# Designing a minibinder for the strands and loops of a regulatory protein

A tryptophan sits on one strand of this target, a regulatory protein, with a phenylalanine and a methionine close by and arginines on either side. Facing it is a helical minibinder of 90 residues. The structures and outcomes that follow are computed estimates, and none has been measured.

Target sequence: MQSIPVDTARLGTMTCIVAPEVRLANRETGEVRTTREGVPVYTVGVAVRQEGRRASIIEVSVNGEPAGITEGTRVTLTGLVAFSWAMGDRHGLSFRAESITPAPTAPAATPAGRKGAEA

Starting binder: MSLEDFRRIFEEALRREGEDLKEYFREEFLPPLRNMAENADENDPVYDGGEDMIDDLEKMAETVDGRELREQIKSMYDSFEEFFEEFERQ

Each candidate makes replacements in the reference, the best binder so far, and is compared with it.

## Around the target's Trp85 and Arg90

The binder's Asp56, in helix 3, rests against the target's Trp85 and forms a salt bridge with its Arg90, while loop residue Asn43 grazes the target's Arg36. What do N43K and D56I do together?

Prediction: The candidate ranks far worse, and the model cannot place it reliably. Isoleucine cannot pair with arginine, and lysine brings a positive charge toward another, so either could be responsible.

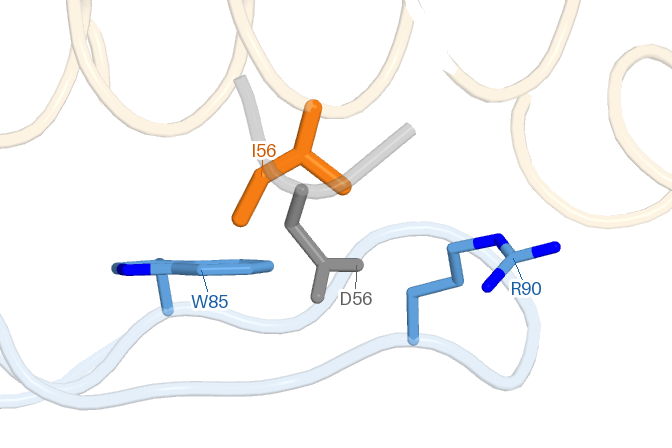
D56I beside the target's Trp85 and Arg90, with the old side chain gray, the new one orange and target residues blue. Throughout, dashed lines are the polar contacts of just the one model drawn; the text goes by what most predictions agree on, which may be fewer bonds.

Met60 in binder helix 3 leans on the target's Arg90, and Gln72 in helix 4 brushes the target's Asp89 and Arg90. How do M60L and Q72E fare?

Prediction: This is a poorer predicted binder, with no dependable pose. Glutamate may be repelled by Asp89, though the leucine could also contribute.

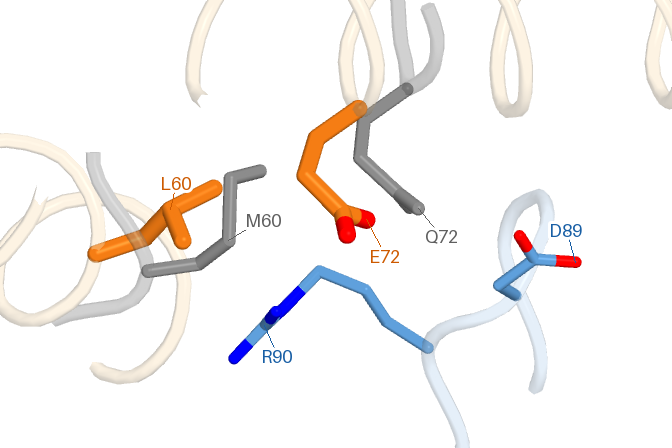
Q72E and M60L with the target's Asp89 and Arg90.

Suppose the binder's Met60 becomes glutamine, M60Q, and Pro45, which skims the target's Met1 from the start of helix 3, undergoes P45W?

Prediction: The effect is negative, and the binding geometry is uncertain. Losing proline's rigidity or methionine's nonpolar contact with Arg90 might explain it.

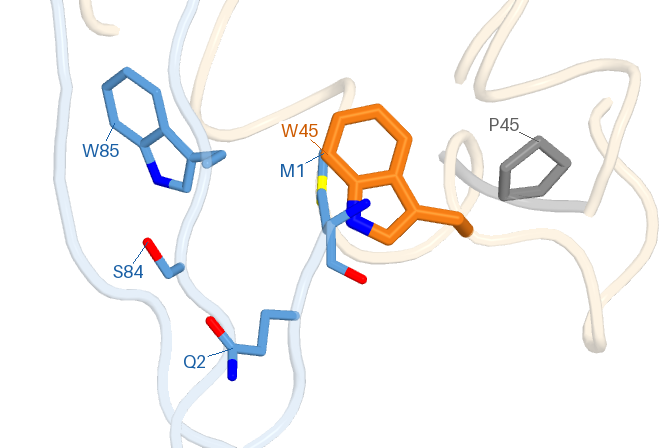
P45W laid onto the earlier pose, with the target's Met1, Gln2, Ser84 and Trp85.

Could an aromatic ring stand in for the binder's salt-bridging Asp56? D56W comes with S79T, at a helix 4 serine lightly touching the target's Gly88.

Prediction: By the score it is far inferior, and no convincing complex forms. Both candidates lacking Asp56 fall sharply, which suggests its charge matters, although neither changes it alone.

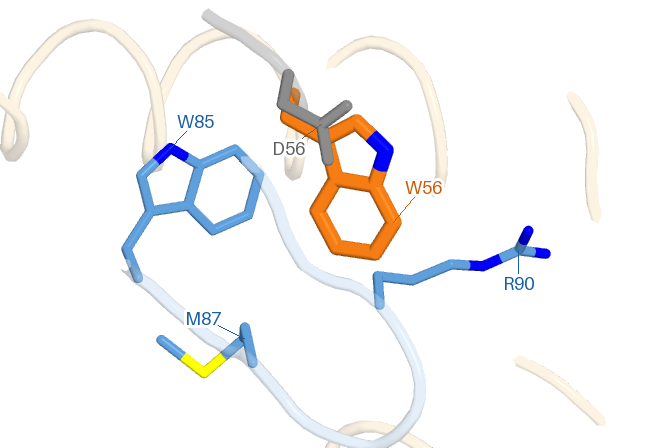
D56W with the target's Trp85, Met87 and Arg90.

## The rim and the flanking loops

Glu62 in binder helix 3 has no lasting contact with the target. Does reversing its charge with E62R matter?

Prediction: The ranking is essentially unchanged. The arginine finds no steady partner either, which probably explains the tolerance, though the binder's Asp56 stops packing against the target's Arg90.

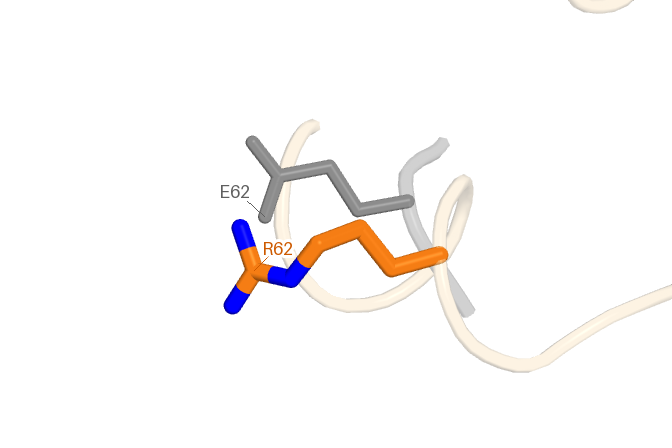
E62R, with no target residue near enough to draw.

Glu38 in binder helix 2 lies against the target's Ala25, and Ala40, in the following loop, grazes the target's Arg33. What about two aromatics, E38W and A40Y?

Prediction: The candidate ranks about level, so the reference stays. In a shifted pose, Trp38 makes a backbone hydrogen bond with the target's Arg36, which Tyr40 just reaches. Contacts gained with the target's Asn63, Val81 and Arg96 seem to offset losses elsewhere.

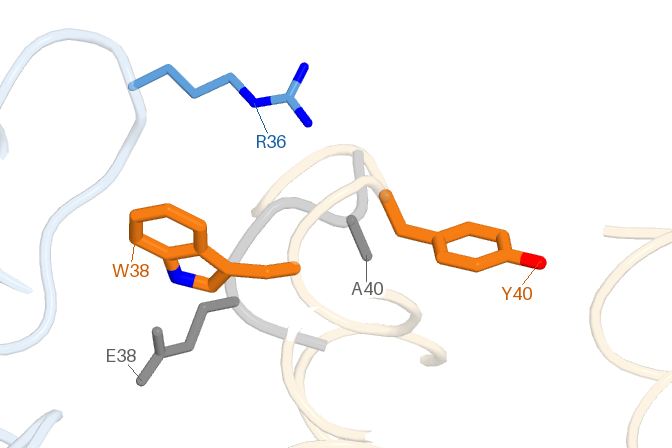
E38W and A40Y near the target's Arg36, with the old binder laid onto the new pose.

Ser75 in binder helix 4 hydrogen-bonds to the backbone and side chain of the target's Asp89, and Val46 in helix 3 brushes the target's Met1. What follows from V46A and S75D?

Prediction: The candidate is less likely to bind, by the model, and its placement is unresolved. Two facing carboxylates would plausibly repel, but the shortened side chain at 46 may share the blame.

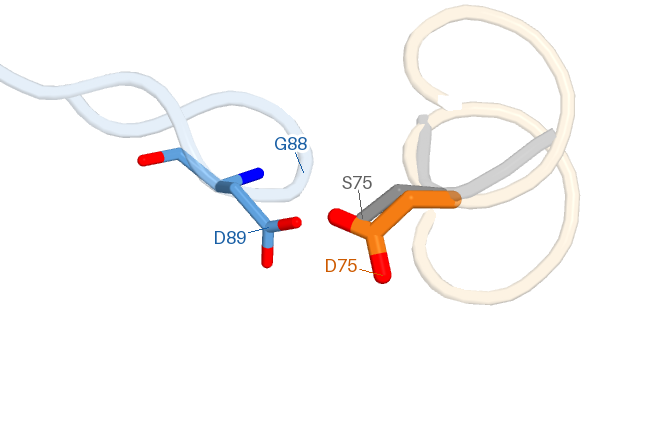
S75D laid onto the earlier pose, with the target's Gly88 and Asp89.

Asp48 in binder helix 3 packs against the target's Phe83 and Arg96 and forms a salt bridge with the latter. Does lengthening it, D48E, make a difference?

Prediction: The effect is neutral, and the replacement is not kept. Glutamate retains the salt bridge and the Phe83 contact, so either acid appears to serve.

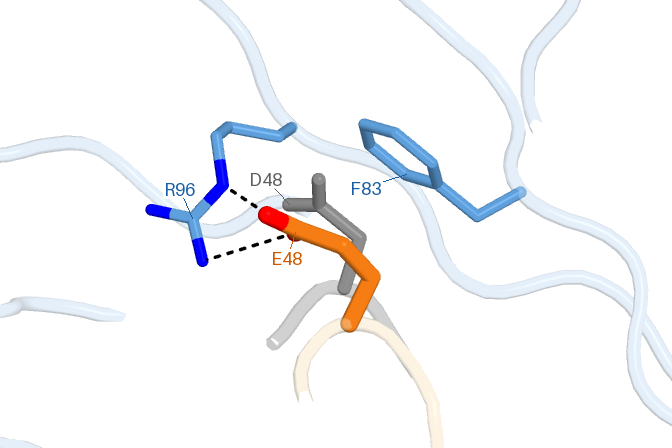
D48E with the target's Phe83 and Arg96.

## Near the target's Met1 and Gly88

Gly49 in binder helix 3 makes only faint contact with the target's Met1, Trp85 and Ser94. What happens with G49E?

Prediction: It ranks much worse, and the model loses confidence in the pose. Glycine may let the helix approach so closely that a long side chain has no room.

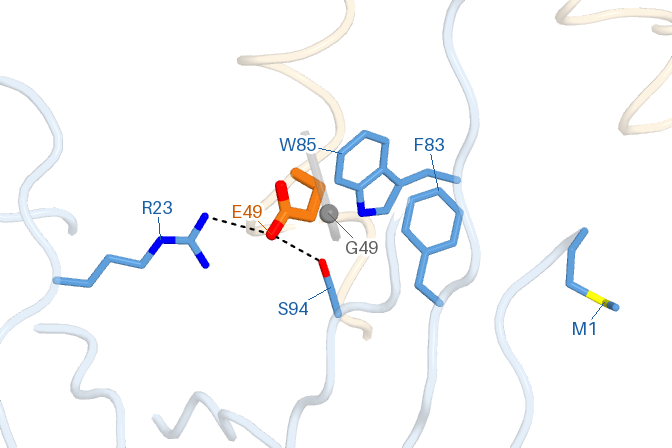
G49E among the target's Met1, Arg23, Phe83, Trp85 and Ser94.

Ala37 in binder helix 2 makes a backbone hydrogen bond with the target's Arg33, and Ser79 lies lightly against the target's Gly88. How does A37M with S79P compare?

Prediction: It is inferior by the score, without a trustworthy pose. Proline lacks the amide hydrogen a helix needs and may distort helix 4, though the methionine's share is unknown.

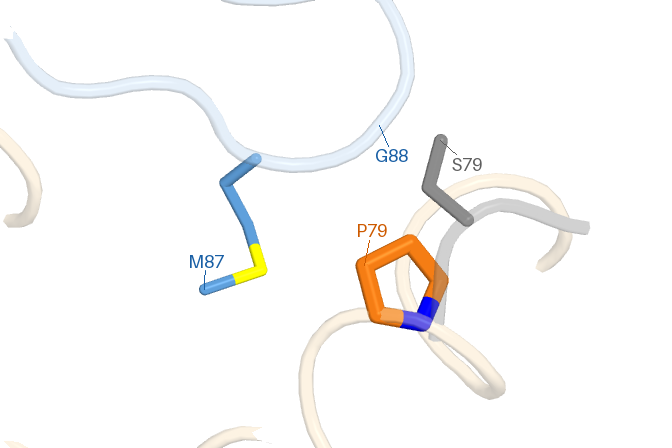
S79P with the target's Met87 and Gly88.

Return to the binder's Pro45, beside the target's Met1, and Ser75, bonded to the target's Asp89. What do P45M and S75E bring?

Prediction: The effect is negative, with no settled binding mode. Once more an acid faces Asp89 and a proline is lost, and the two possible causes cannot be separated.

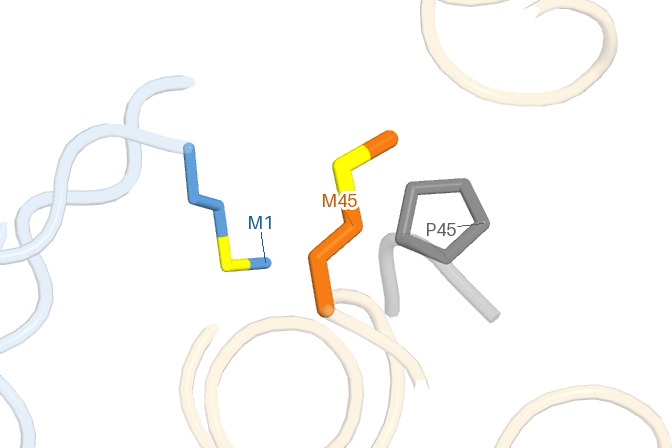
P45M laid onto the earlier pose, with the target's Met1.

The binder's Gly49 has nonpolar neighbours in the target's Met1 and Trp85. Does a hydrophobic replacement, G49L, suit them?

Prediction: It is a much poorer predicted binder, and no reliable pose emerges. Since leucine and glutamate each cost so much alone, size is a likelier problem than charge.

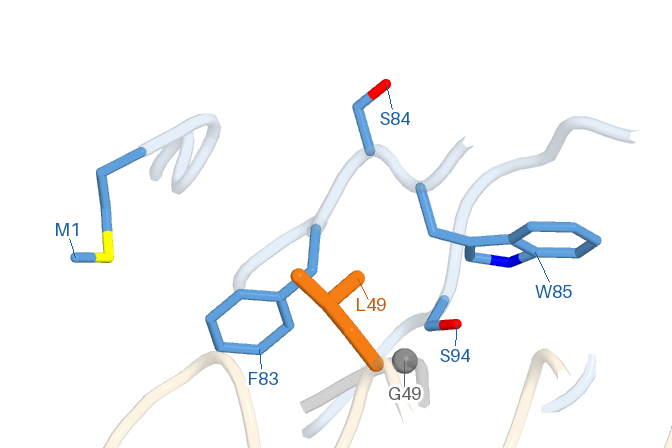
G49L among the target's Met1, Phe83, Ser84, Trp85 and Ser94.

## Helices 1 and 4 and their neighbours

Phe10 in binder helix 1 just reaches the target's Met87, while Gln72 brushes the target's Asp89 and Arg90. What if both become histidine, F10H and Q72H?

Prediction: The candidate ranks far better and becomes the reference. His72 packs against Asp89 and hydrogen-bonds to it, while His10 has no steady target contact. The pose shifts, bringing the binder's Val46 onto the target's Phe83 and its Leu57 onto Arg90, as helix 2 gives up contacts. His72 is the more obvious explanation, but His10 could act through the binder's own packing.

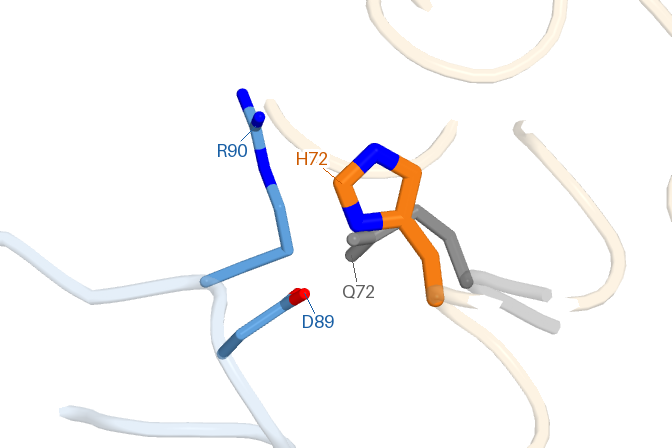
Q72H with the target's Asp89 and Arg90.

The binder's Phe87, near the end of helix 4, makes no consistent target contact. What does F87W change?

Prediction: It is superior by the score and is carried forward. The larger ring reaches the target's Phe83, probably extending the nonpolar interface. The binder's Glu42 and Asn43 also gain hydrogen bonds, to the target's Arg96 and Asn63 respectively.

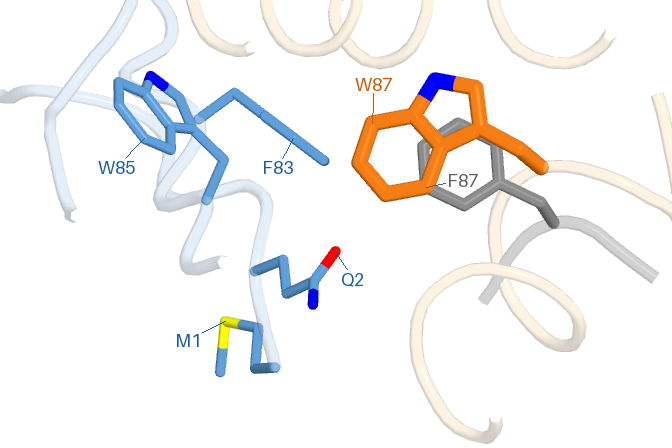
F87W with the target's Met1, Gln2, Phe83 and Trp85.

The binder's His10 stays clear of the target, and its Met60 still leans on the target's Arg90. What comes of H10Y and M60L?

Prediction: The effect is strongly negative. Tyr10 has no steady partner and Leu60 still meets Arg90, so the local contacts explain little. The pose moves, however, and the hydrogen bonds just gained at binder positions 42 and 43 disappear.

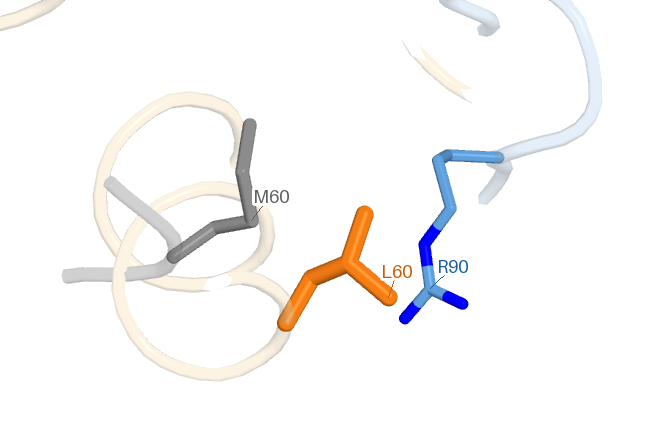
M60L with the target's Arg90.

## The arginine cluster and the Asp89 loop

In the reference, binder loop residue Glu42 touches the target's Thr35 and makes backbone hydrogen bonds with its Arg33 and Arg96. The binder's Asp48 pairs with the target's Arg23, Arg33 and Arg96. How do E42P and D48E fare?

Prediction: The candidate is more likely to bind, by the model, and becomes the reference. Pro42 keeps those contacts and adds the target's Arg36, which the binder's Asp41 and Asn43 now engage too. Glu48 bridges Arg33 and Arg96 and touches the target's Ser61. Proline may steady the loop, but although D48E was neutral earlier, that was in a different design, so the credit stays with the pair.

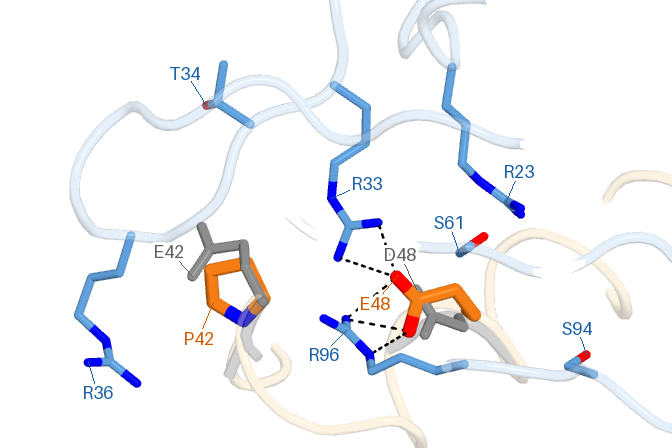
E42P and D48E with the target's Arg23, Arg33, Thr34, Arg36, Ser61, Ser94 and Arg96.

Alongside the binder's Glu48, which pairs with the target's Arg33 and Arg96, Glu51 in helix 3 forms salt bridges with the target's Arg23 and Arg33. What do E48Y and E51Q do here?

Prediction: The candidate ranks far worse. Tyr48 packs against the target's Ser61 and Arg96 and hydrogen-bonds to its Asn63, while Gln51 hydrogen-bonds to Arg33. These neutral contacts apparently cannot make up for the salt bridges, and the binder's Pro42 loses its backbone bonds too.

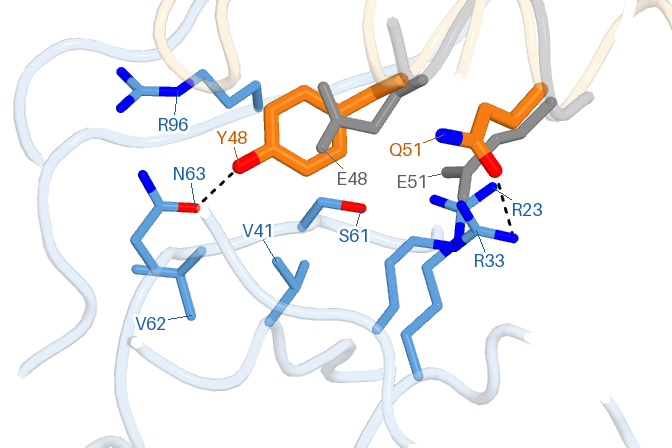
E48Y and E51Q with the target's Arg23, Arg33, Val41, Ser61, Val62, Asn63 and Arg96.

What if the binder's salt-bridging Glu51 undergoes E51W, together with F80L at a helix 4 residue resting on the target's Met87?

Prediction: By the score it is markedly inferior. Trp51 lies against the target's Ala25 and Arg33, and Leu80 still meets Met87. The lost charge is a likely cause, as with glutamine at 51, though the smaller side chain at 80 may also matter.

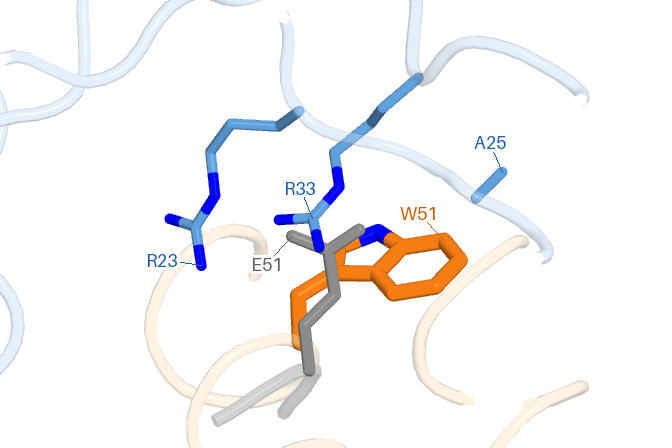
E51W with the target's Arg23, Ala25 and Arg33.

The binder's Asn43 now hydrogen-bonds to the target's Glu37 and the backbone of its Arg36. The binder's Ser75 nestles against the target's Gly88 and Asp89, bonding to the latter. What do two lysines, N43K and S75K, bring?

Prediction: This is a far poorer predicted binder. Lys75 forms a salt bridge with Asp89 but loses serine's hydrogen bonds, Lys43 finds no steady partner, and the binder's Pro42 loses contacts. Candidates with either charge at 75 rank worse, hinting that a small hydroxyl fits best, though each carries another replacement.

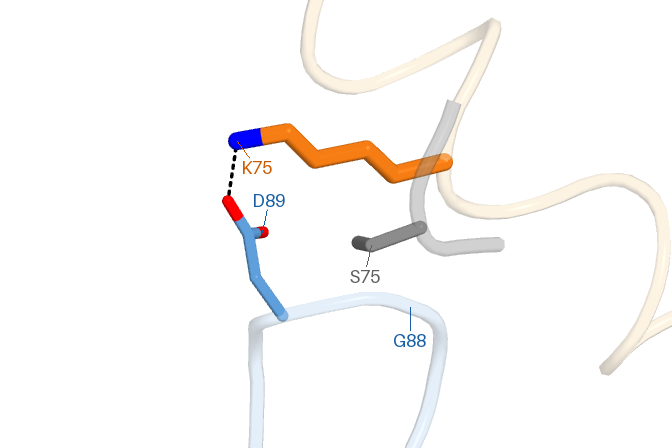
S75K with the target's Gly88 and Asp89.

## What this target wants

The best design carries F10H, E42P, D48E, Q72H and F87W. It ranks far better than the start, and its interface is predicted with confidence.

Final binder: MSLEDFRRIHEEALRREGEDLKEYFREEFLPPLRNMAENADPNDPVYEGGEDMIDDLEKMAETVDGRELREHIKSMYDSFEEFFEEWERQ

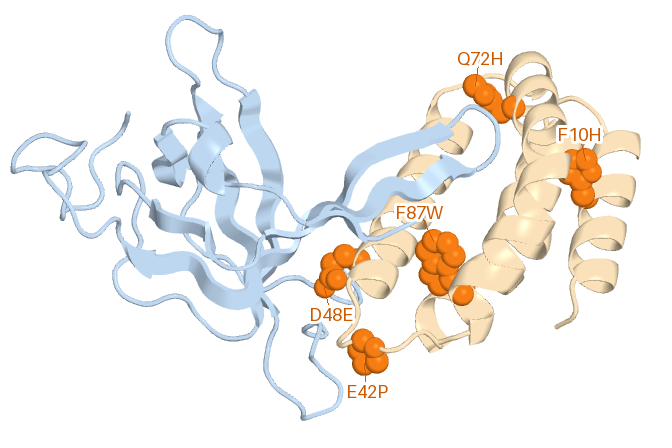
The final complex, with the target pale blue, the binder pale orange and side chains that differ from the start as orange spheres.

The predictions favor acids along helix 3: Glu48, Glu51 and Asp52 facing the target's Arg23, Arg33 and Arg96, and Asp56 facing its Arg90. Between them, binder position 49 is best left as glycine.

They also favor nonpolar cover. The binder's Met53, Leu57, Met76 and Phe80 surround the target's Met87, its Val46 and Trp87 meet the target's Phe83, and its Met60 lies on the target's Arg90. At the edges, the binder's Ser75 and His72 supply hydrogen bonds to the target's Asp89, while its Asp41, Pro42 and Asn43 engage the target's Arg36.

The clearest thing to avoid is bulk at binder position 49. With less certainty, because the replacements came in pairs, the predictions discourage removing the acids at 48, 51 and 56, placing a charge at 75 or lysine at 43, putting proline at 79, and replacing Pro45 or Met60.